Designing a minibinder for a CheW-like protein

The target is a CheW-like domain-containing protein from an unclassified member of the Nitrospirota, and the sequence used here may be one domain of it.

Target sequence: MAESTFVQDAPAAEEASLGFCTFQIGGEFYGLDIVLVQEVIRSQKVFPVPTTPPYVLGVINLRGTIIPIVDIKRVLMQTPWRETPDTRLLILQQDQTLVGWAVDAVGDIAWLPVSRVEPFQTRRDEPGFKYVDRIGKVSEQTALALVDGPRLIADLRIRG

Starting design, a helical minibinder of 63 residues: SKEEILKIFPKNVQPVLDFLFEYYLKNMTEEELREFLEFLKSYGLITEEQIEKFLKEFEKYKQ

Predicted structure:
């Protein structure tokens, strides 16, 4: 059906779409598979915890559950994160792991057809792209660096 | 197993301990781990009995 491809009346609604929670770190636009995101909340007081990895800001009490909060900017860009009024916490779940990421801003959910999601091979020495394995083309001028969330979460649990 | 060791604590603290478990196993002394657990105890989240039981089982697991 869609193989001829520039016909406007092709049934584009049948092409599968992938959903990404969009967010910003250091002025860069990222996407994370929406199935990992349990909720997005406004920044809360993060209680520093002794003897944690440097990228752990501390914990929050979210409705009685104690959740670790990660300075994801430090992980992706190796620069200190600074809280702003736009700061949001992405509460993520991967299997049994529950963790929050502090991000500079959260945008709309991006629903992209599979054809707009392409494998990404980055220059090996660029900070912040080690965990980016795809690019999502939102428009000709706007692309999202799509994070391999499961791999990043797993690495955060074991980094020393 | 890790899951059995984590169940020593109430469910509401298991996520943070699950997240940090391997980090403490690989990188920290028992004293450093106790400092974190004492932080949780100071907020009424866990008890001294739970800390002692956890540390004993954690040391066995580490070996």

The site on the target includes a loop running from F47 to P53, strand residues such as V59, I66, P68, T97 and V99, and a helical stretch from L156 to I158. The binder meets it mainly with its second and third helices. Every structure and binding effect described here is computed, not measured. Each candidate carries mutations in the binder and is compared with the running best, which at first is the starting design.

What happens with F19W+Y24H? Predicted affinity falls sharply. In the starting design, the binder's F19 lies against the target's P68, V70, V99, L156 and R157, while its Y24 hydrogen bonds to target T51. Tryptophan is bulkier than phenylalanine and histidine is shorter than tyrosine, so either could spoil the fit, but this candidate cannot be placed reliably on the target.

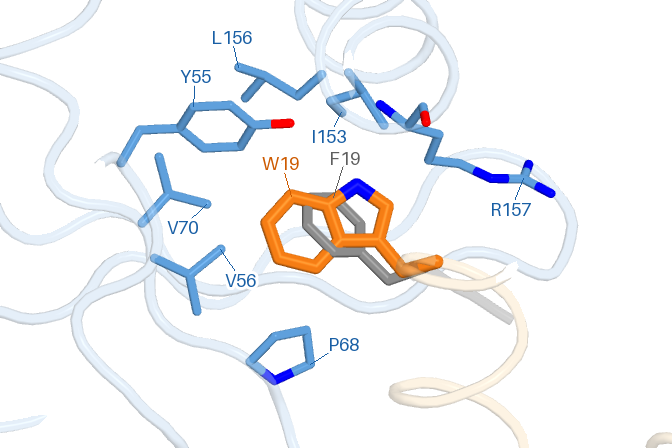
F19W beside target P68, V70, L156 and R157, with the old side chain in gray, the new one in orange and the target's residues in blue. In every panel, a dashed line is a polar contact in that particular model; the text follows the consensus of the predictions, so the two can differ.

How does N12L fare? It ranks far lower. The binder's N12 hydrogen bonds to the backbone of target G64, and its own backbone pairs with that of target I66. Leucine keeps the backbone pairing but has no polar group to offer G64. A bulky, oily side chain seems poorly suited to this exposed backbone.

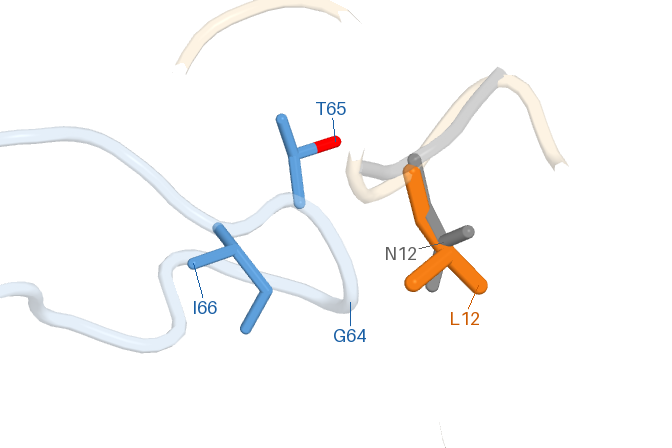
N12L beside target G64, T65 and I66.

What does E22Q+E32V do? It brings a large predicted loss. At binder position 22, glutamine still touches target I158 but lacks the charge for the salt bridge with R157. At position 32, valine stays against target T51, but the backbone hydrogen bond to it disappears. Valine also favors helices less than glutamate does. The pair leaves open which change costs more.

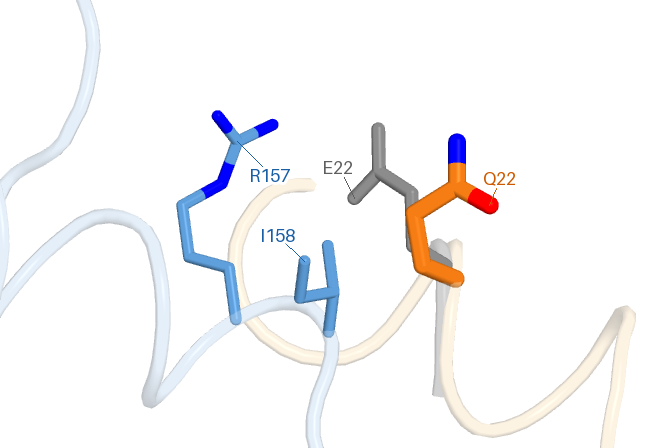
E22Q near target R157 and I158.

Where does N12R land? It is inferior by the score. Like leucine, arginine preserves the backbone pairing with target I66 and gives up the bond to G64. Arginine can donate hydrogen bonds, but it may be too long to reach back to a backbone group so close by.

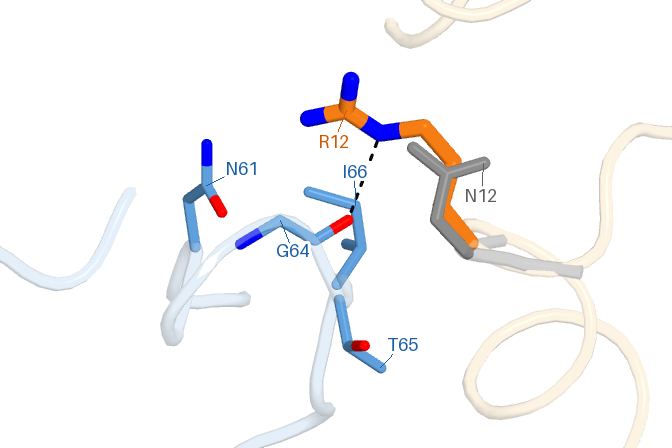
N12R with target N61, G64, T65 and I66.

What is the effect of F19I? The candidate comes out far behind in the prediction. Isoleucine touches target P68, T97 and V99 but no longer reaches V70, L156 or R157, and the binder's E22 loses its salt bridge with R157. Being hydrophobic is apparently not enough here, since a short, branched side chain cannot span the patch as the phenyl ring does.

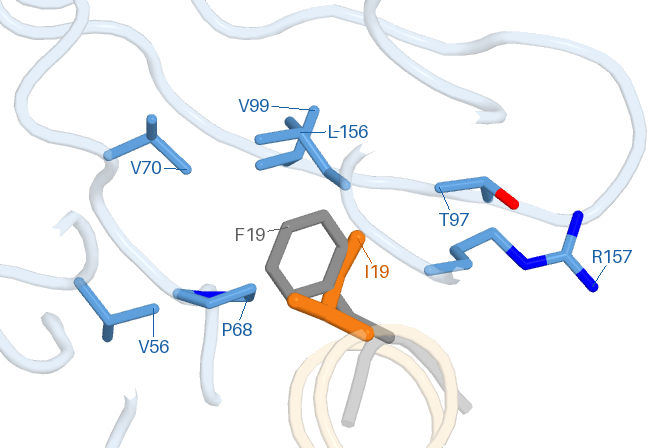
F19I among target P68, V70, T97, V99, L156 and R157.

How does N12K+D18Y compare? Predicted affinity falls. Lysine is another long side chain at binder position 12 that misses target G64. The binder's D18 had a hydrogen bond to target T97 and a salt bridge with R157, and tyrosine trades these for resting against Q96, T97 and R157. The salt bridge from E22 goes too, leaving R157 without either acidic partner. Both mutations could contribute.

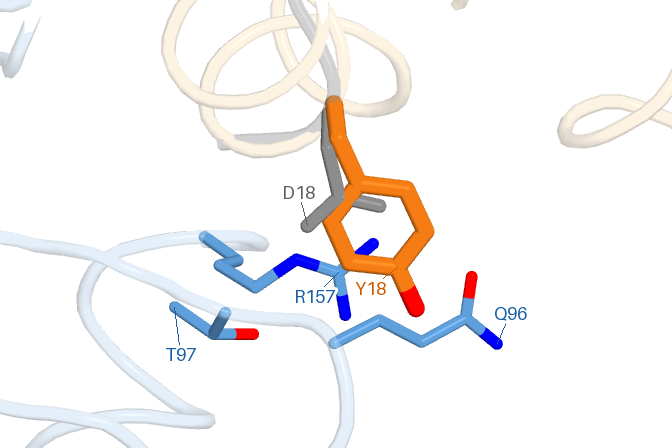
D18Y next to target Q96, T97 and R157.

What comes of F19M+F39P? The result is a large predicted loss, with no dependable binding arrangement to inspect. Methionine replaces the ring at binder position 19 with a flexible chain. Proline removes the ring that lay against target V49 and P50, and probably distorts the binder's third helix as well. Either could account for the result.

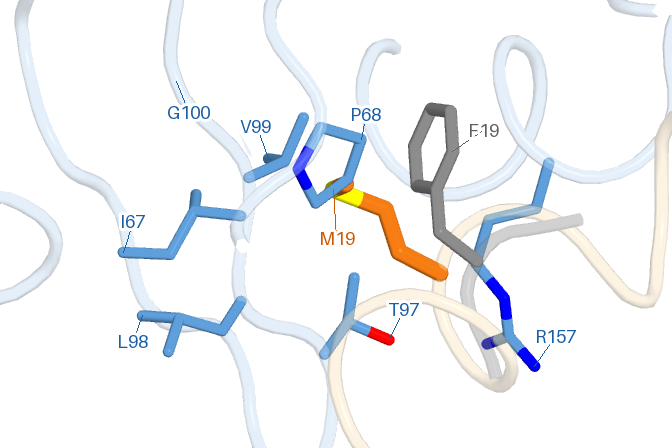
F19M, laid onto the earlier design's pose, near target P68, T97, V99 and R157.

What about N12S+F39M? Predicted affinity is essentially unchanged, and the starting design remains the running best. Methionine keeps the contacts with target V49 and P50, and the binder's Y43 gains contact with F47 and a hydrogen bond to the backbone of P48. Serine loses the bond to target G64, so that bond is not indispensable. A small side chain may suit position 12 better than the larger ones, or the new contacts may offset a loss.

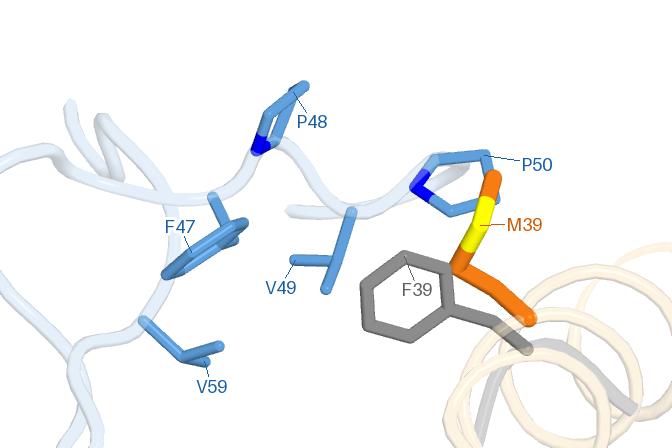
F39M alongside target F47, P48, V49 and P50.

How does F19E turn out? It is far inferior by the score, and its position on the target is uncertain. Although target R157 is nearby, the binder's F19 mostly faces hydrocarbon, from P68, V70, V99 and L156. Glutamate likely pays twice, giving up the ring's fit and bringing a charge onto an oily surface.

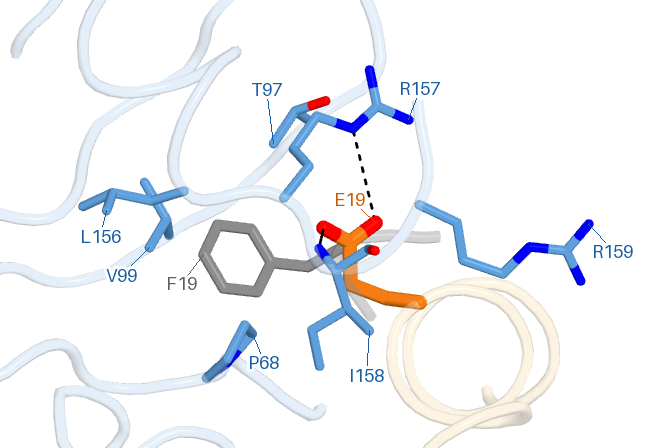
F19E near target P68, V99, L156 and R157.

What follows from E35D? This candidate ranks lower. The binder's E35 lies against target P50 and T51, whereas aspartate, one carbon shorter, only grazes P50. The salt bridge between binder E22 and target R157 is also lost. As the charge is the same, reach probably matters here, along with aspartate's weaker preference for helices.

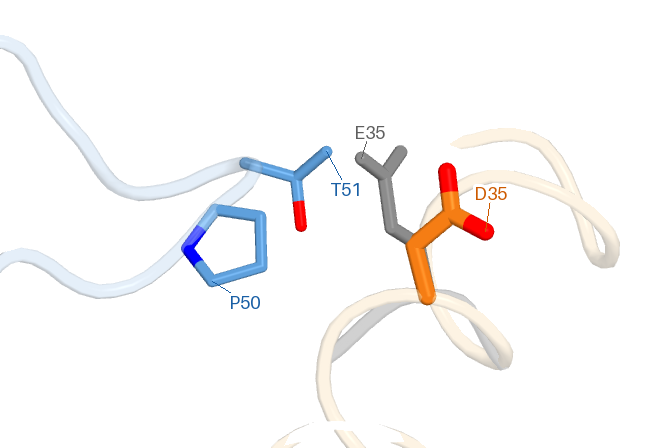
E35D beside target P50 and T51.

What does L40F change? Predicted affinity rises. The binder's L40 had no consistent contact with the target, but phenylalanine reaches V49 and V59. Nearby, the binder's V16 shifts from target I66 to V59. The larger ring appears to fill unused space and extend the hydrophobic interface. L40F is carried forward as the running best.

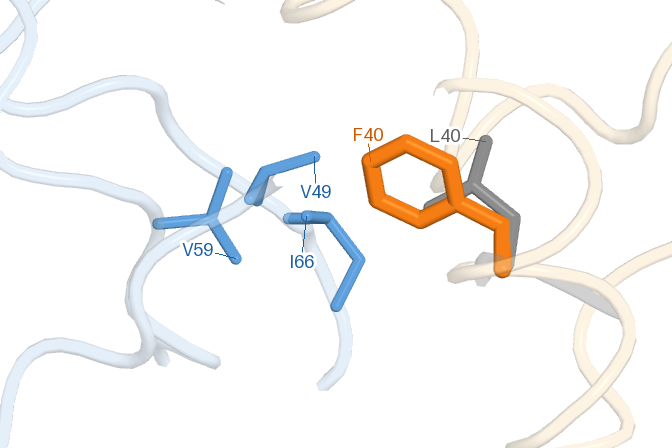
L40F with target V49, V59 and I66.

How does E32W do on this background? It comes out behind in the prediction. Tryptophan keeps both the contact with target T51 and the backbone hydrogen bond to it, and the binder's F39 even gains contact with target P48. The contacts do not explain the loss.

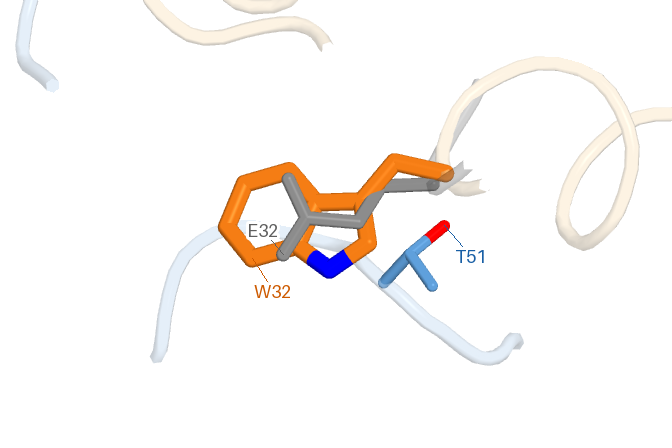
E32W next to target T51.

What is the result of D18E? The ranking holds about level. In the running best, the binder's D18 forms only its salt bridge with target R157. The longer glutamate keeps this and also lies against T97 and hydrogen bonds to it. These added contacts bring no clear predicted benefit, and the mutation is set aside.

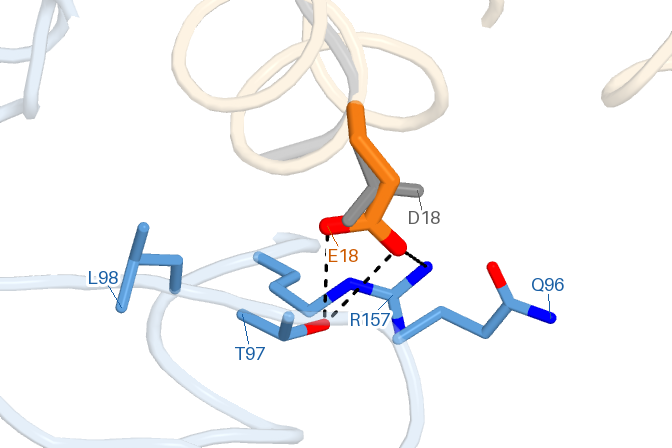
D18E with target Q96, T97, L98 and R157.

And how does E22D fare? There is no clear predicted gain or loss, so the running best stays. The shorter aspartate only brushes target R157 and no longer forms the salt bridge. That bridge therefore seems dispensable, at least while a negative charge stays nearby and the binder's D18 still pairs with R157.

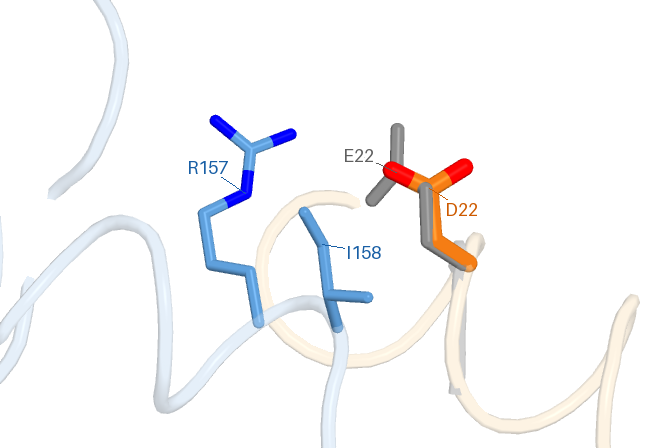
E22D near target R157 and I158.

What happens with D18E+E35K? It comes out ahead in the prediction. The binder's E18 again engages target T97 and R157, while K35 lies against P50 and T51 as glutamate did. Since D18E alone made little difference, the gain points to E35K or to the combination. Lysine retains the reach that aspartate lacked, but the contacts do not show why it should outdo glutamate. Both mutations join L40F in the running best.

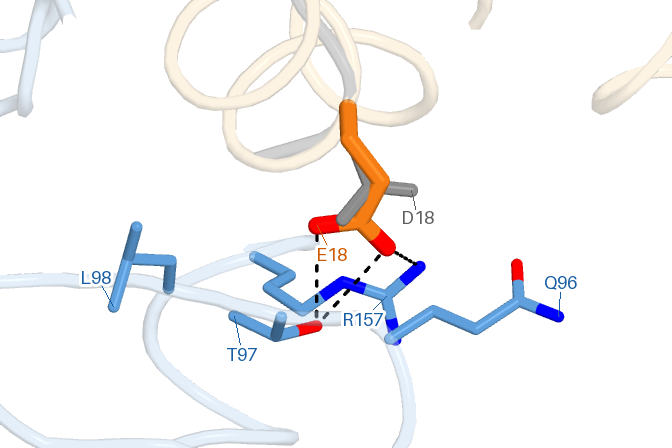
D18E beside target Q96, T97, L98 and R157.

Where does F39R rank? It ranks lower. Arginine stays against target V49 and P50 and adds a hydrogen bond to the backbone of P48, and the binder's Y43 picks up F47 and P48. However, binder L20 loses target T52, Y24 loses its bond to the T51 backbone, and E22 loses its salt bridge. The earlier candidate with methionine here held level, which suggests that this spot prefers a nonpolar side chain to a charged one.

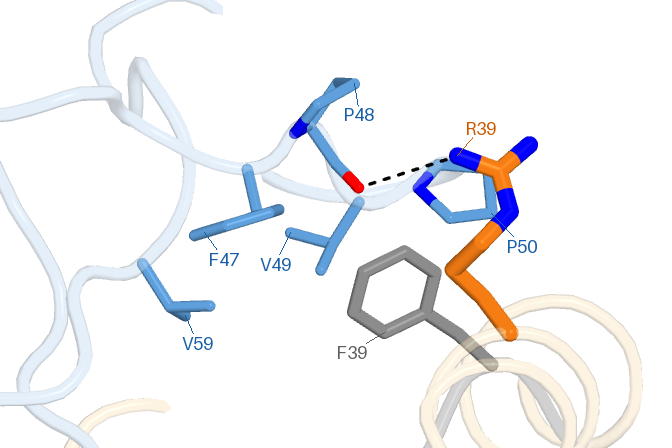
F39R alongside target F47, P48, V49 and P50.

What does L20F+Y23L bring? Predicted affinity falls. At binder position 20, phenylalanine keeps target T52 and exchanges P53 for V56 and P68, while the neighboring F19 loses V70. In the running best, the binder's Y23 touches target P53, R159 and G160 and makes a backbone hydrogen bond with R157. Leucine retains only P53. Crowding around F19 and a looser hold on the target's tail are both plausible causes.

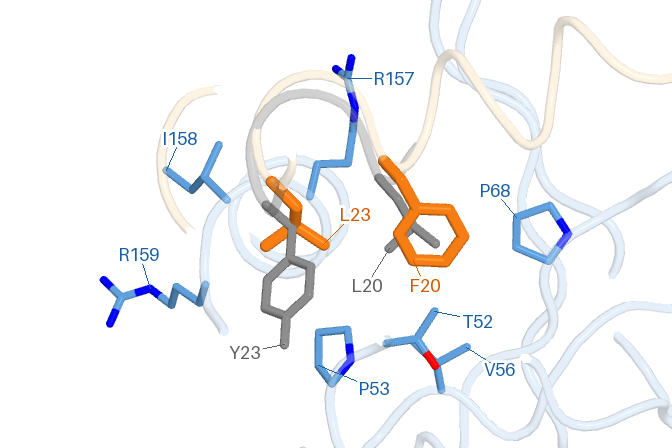
L20F and Y23L with target T52, P53, V56, P68, R157 and R159.

How does V13D+Y23L compare? It is far inferior by the score, and no trustworthy complex emerges. The binder's V13 had only slight contact with target I66, but aspartate puts a charge near that hydrophobic side chain and may unsettle the second helix. Y23L again removes the tyrosine ring. Both candidates containing it lose ground, though neither isolates its effect.

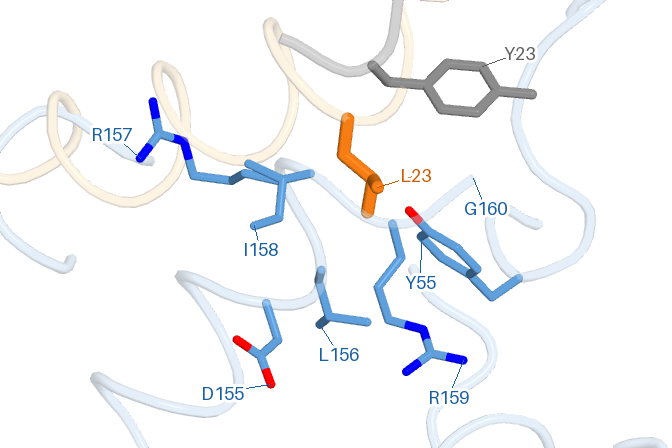
Y23L, laid onto the earlier design's pose, near target Y55, R157, R159 and G160.

What is the outcome of Y24E+E32L? It shows a large predicted loss and cannot be positioned with confidence. Both binder residues held target T51, Y24 through hydrogen bonds to its side chain and backbone, and E32 through a backbone hydrogen bond. Changing them together may release that part of the loop, though their separate effects are unknown.

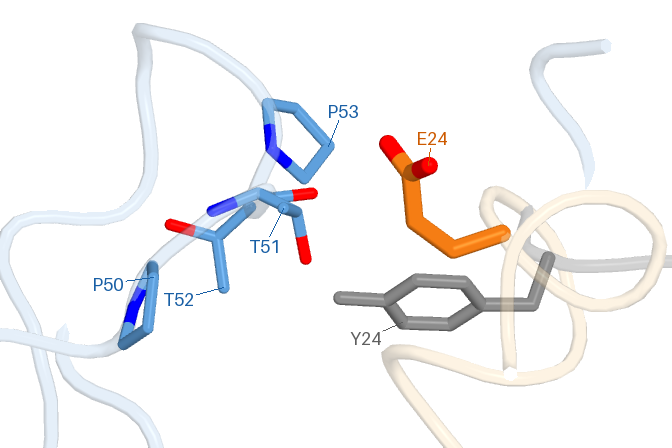
Y24E beside target P50, T51, T52 and P53.

The best design overall is D18E+E35K+L40F. It ranks far higher than the starting design in predicted affinity, and its interface is modelled with confidence.

Final sequence: SKEEILKIFPKNVQPVLEFLFEYYLKNMTEEELRKFLEFFKSYGLITEEQIEKFLKEFEKYKQ

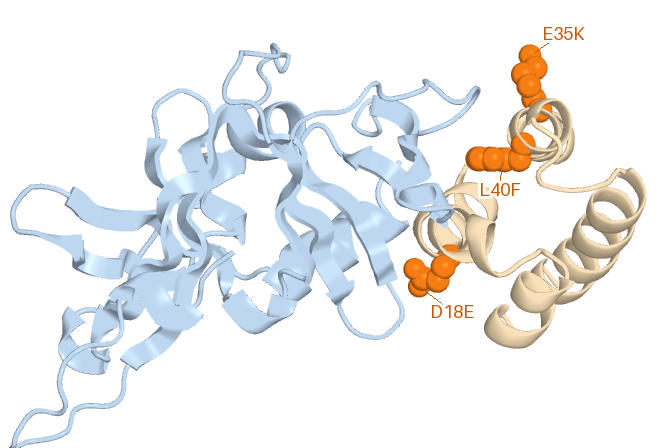
The whole final complex, with the target in pale blue, the binder in pale orange and the side chains that differ from the start as orange spheres.

Against this target, the predictions favor a well-fitted hydrophobic center. Phenylalanine at binder position 19 spans target P68, V70, V99 and L156, and every candidate that replaces it ranks far lower. Phenylalanine at position 40 extends the interface to target V49 and V59, while position 39 seems best kept nonpolar against V49 and P50.

Around that center, the predictions favor acidic side chains at binder positions 18 and 22 near target R157, and a small polar residue at position 12 beside G64 and I66. Along the target's P50 and T51, they favor a long side chain at binder position 35, with lysine paired with E18 doing best, and keeping glutamate at 32. The binder's L20, Y23 and Y24 are also worth retaining, although the evidence comes only from paired mutations.

The predictions argue against charge at binder positions 19 and 39, bulky side chains at 12, tryptophan at 32 and a shortened side chain at 35. An added contact is not enough in itself to raise predicted affinity, especially when existing ones are lost along the way.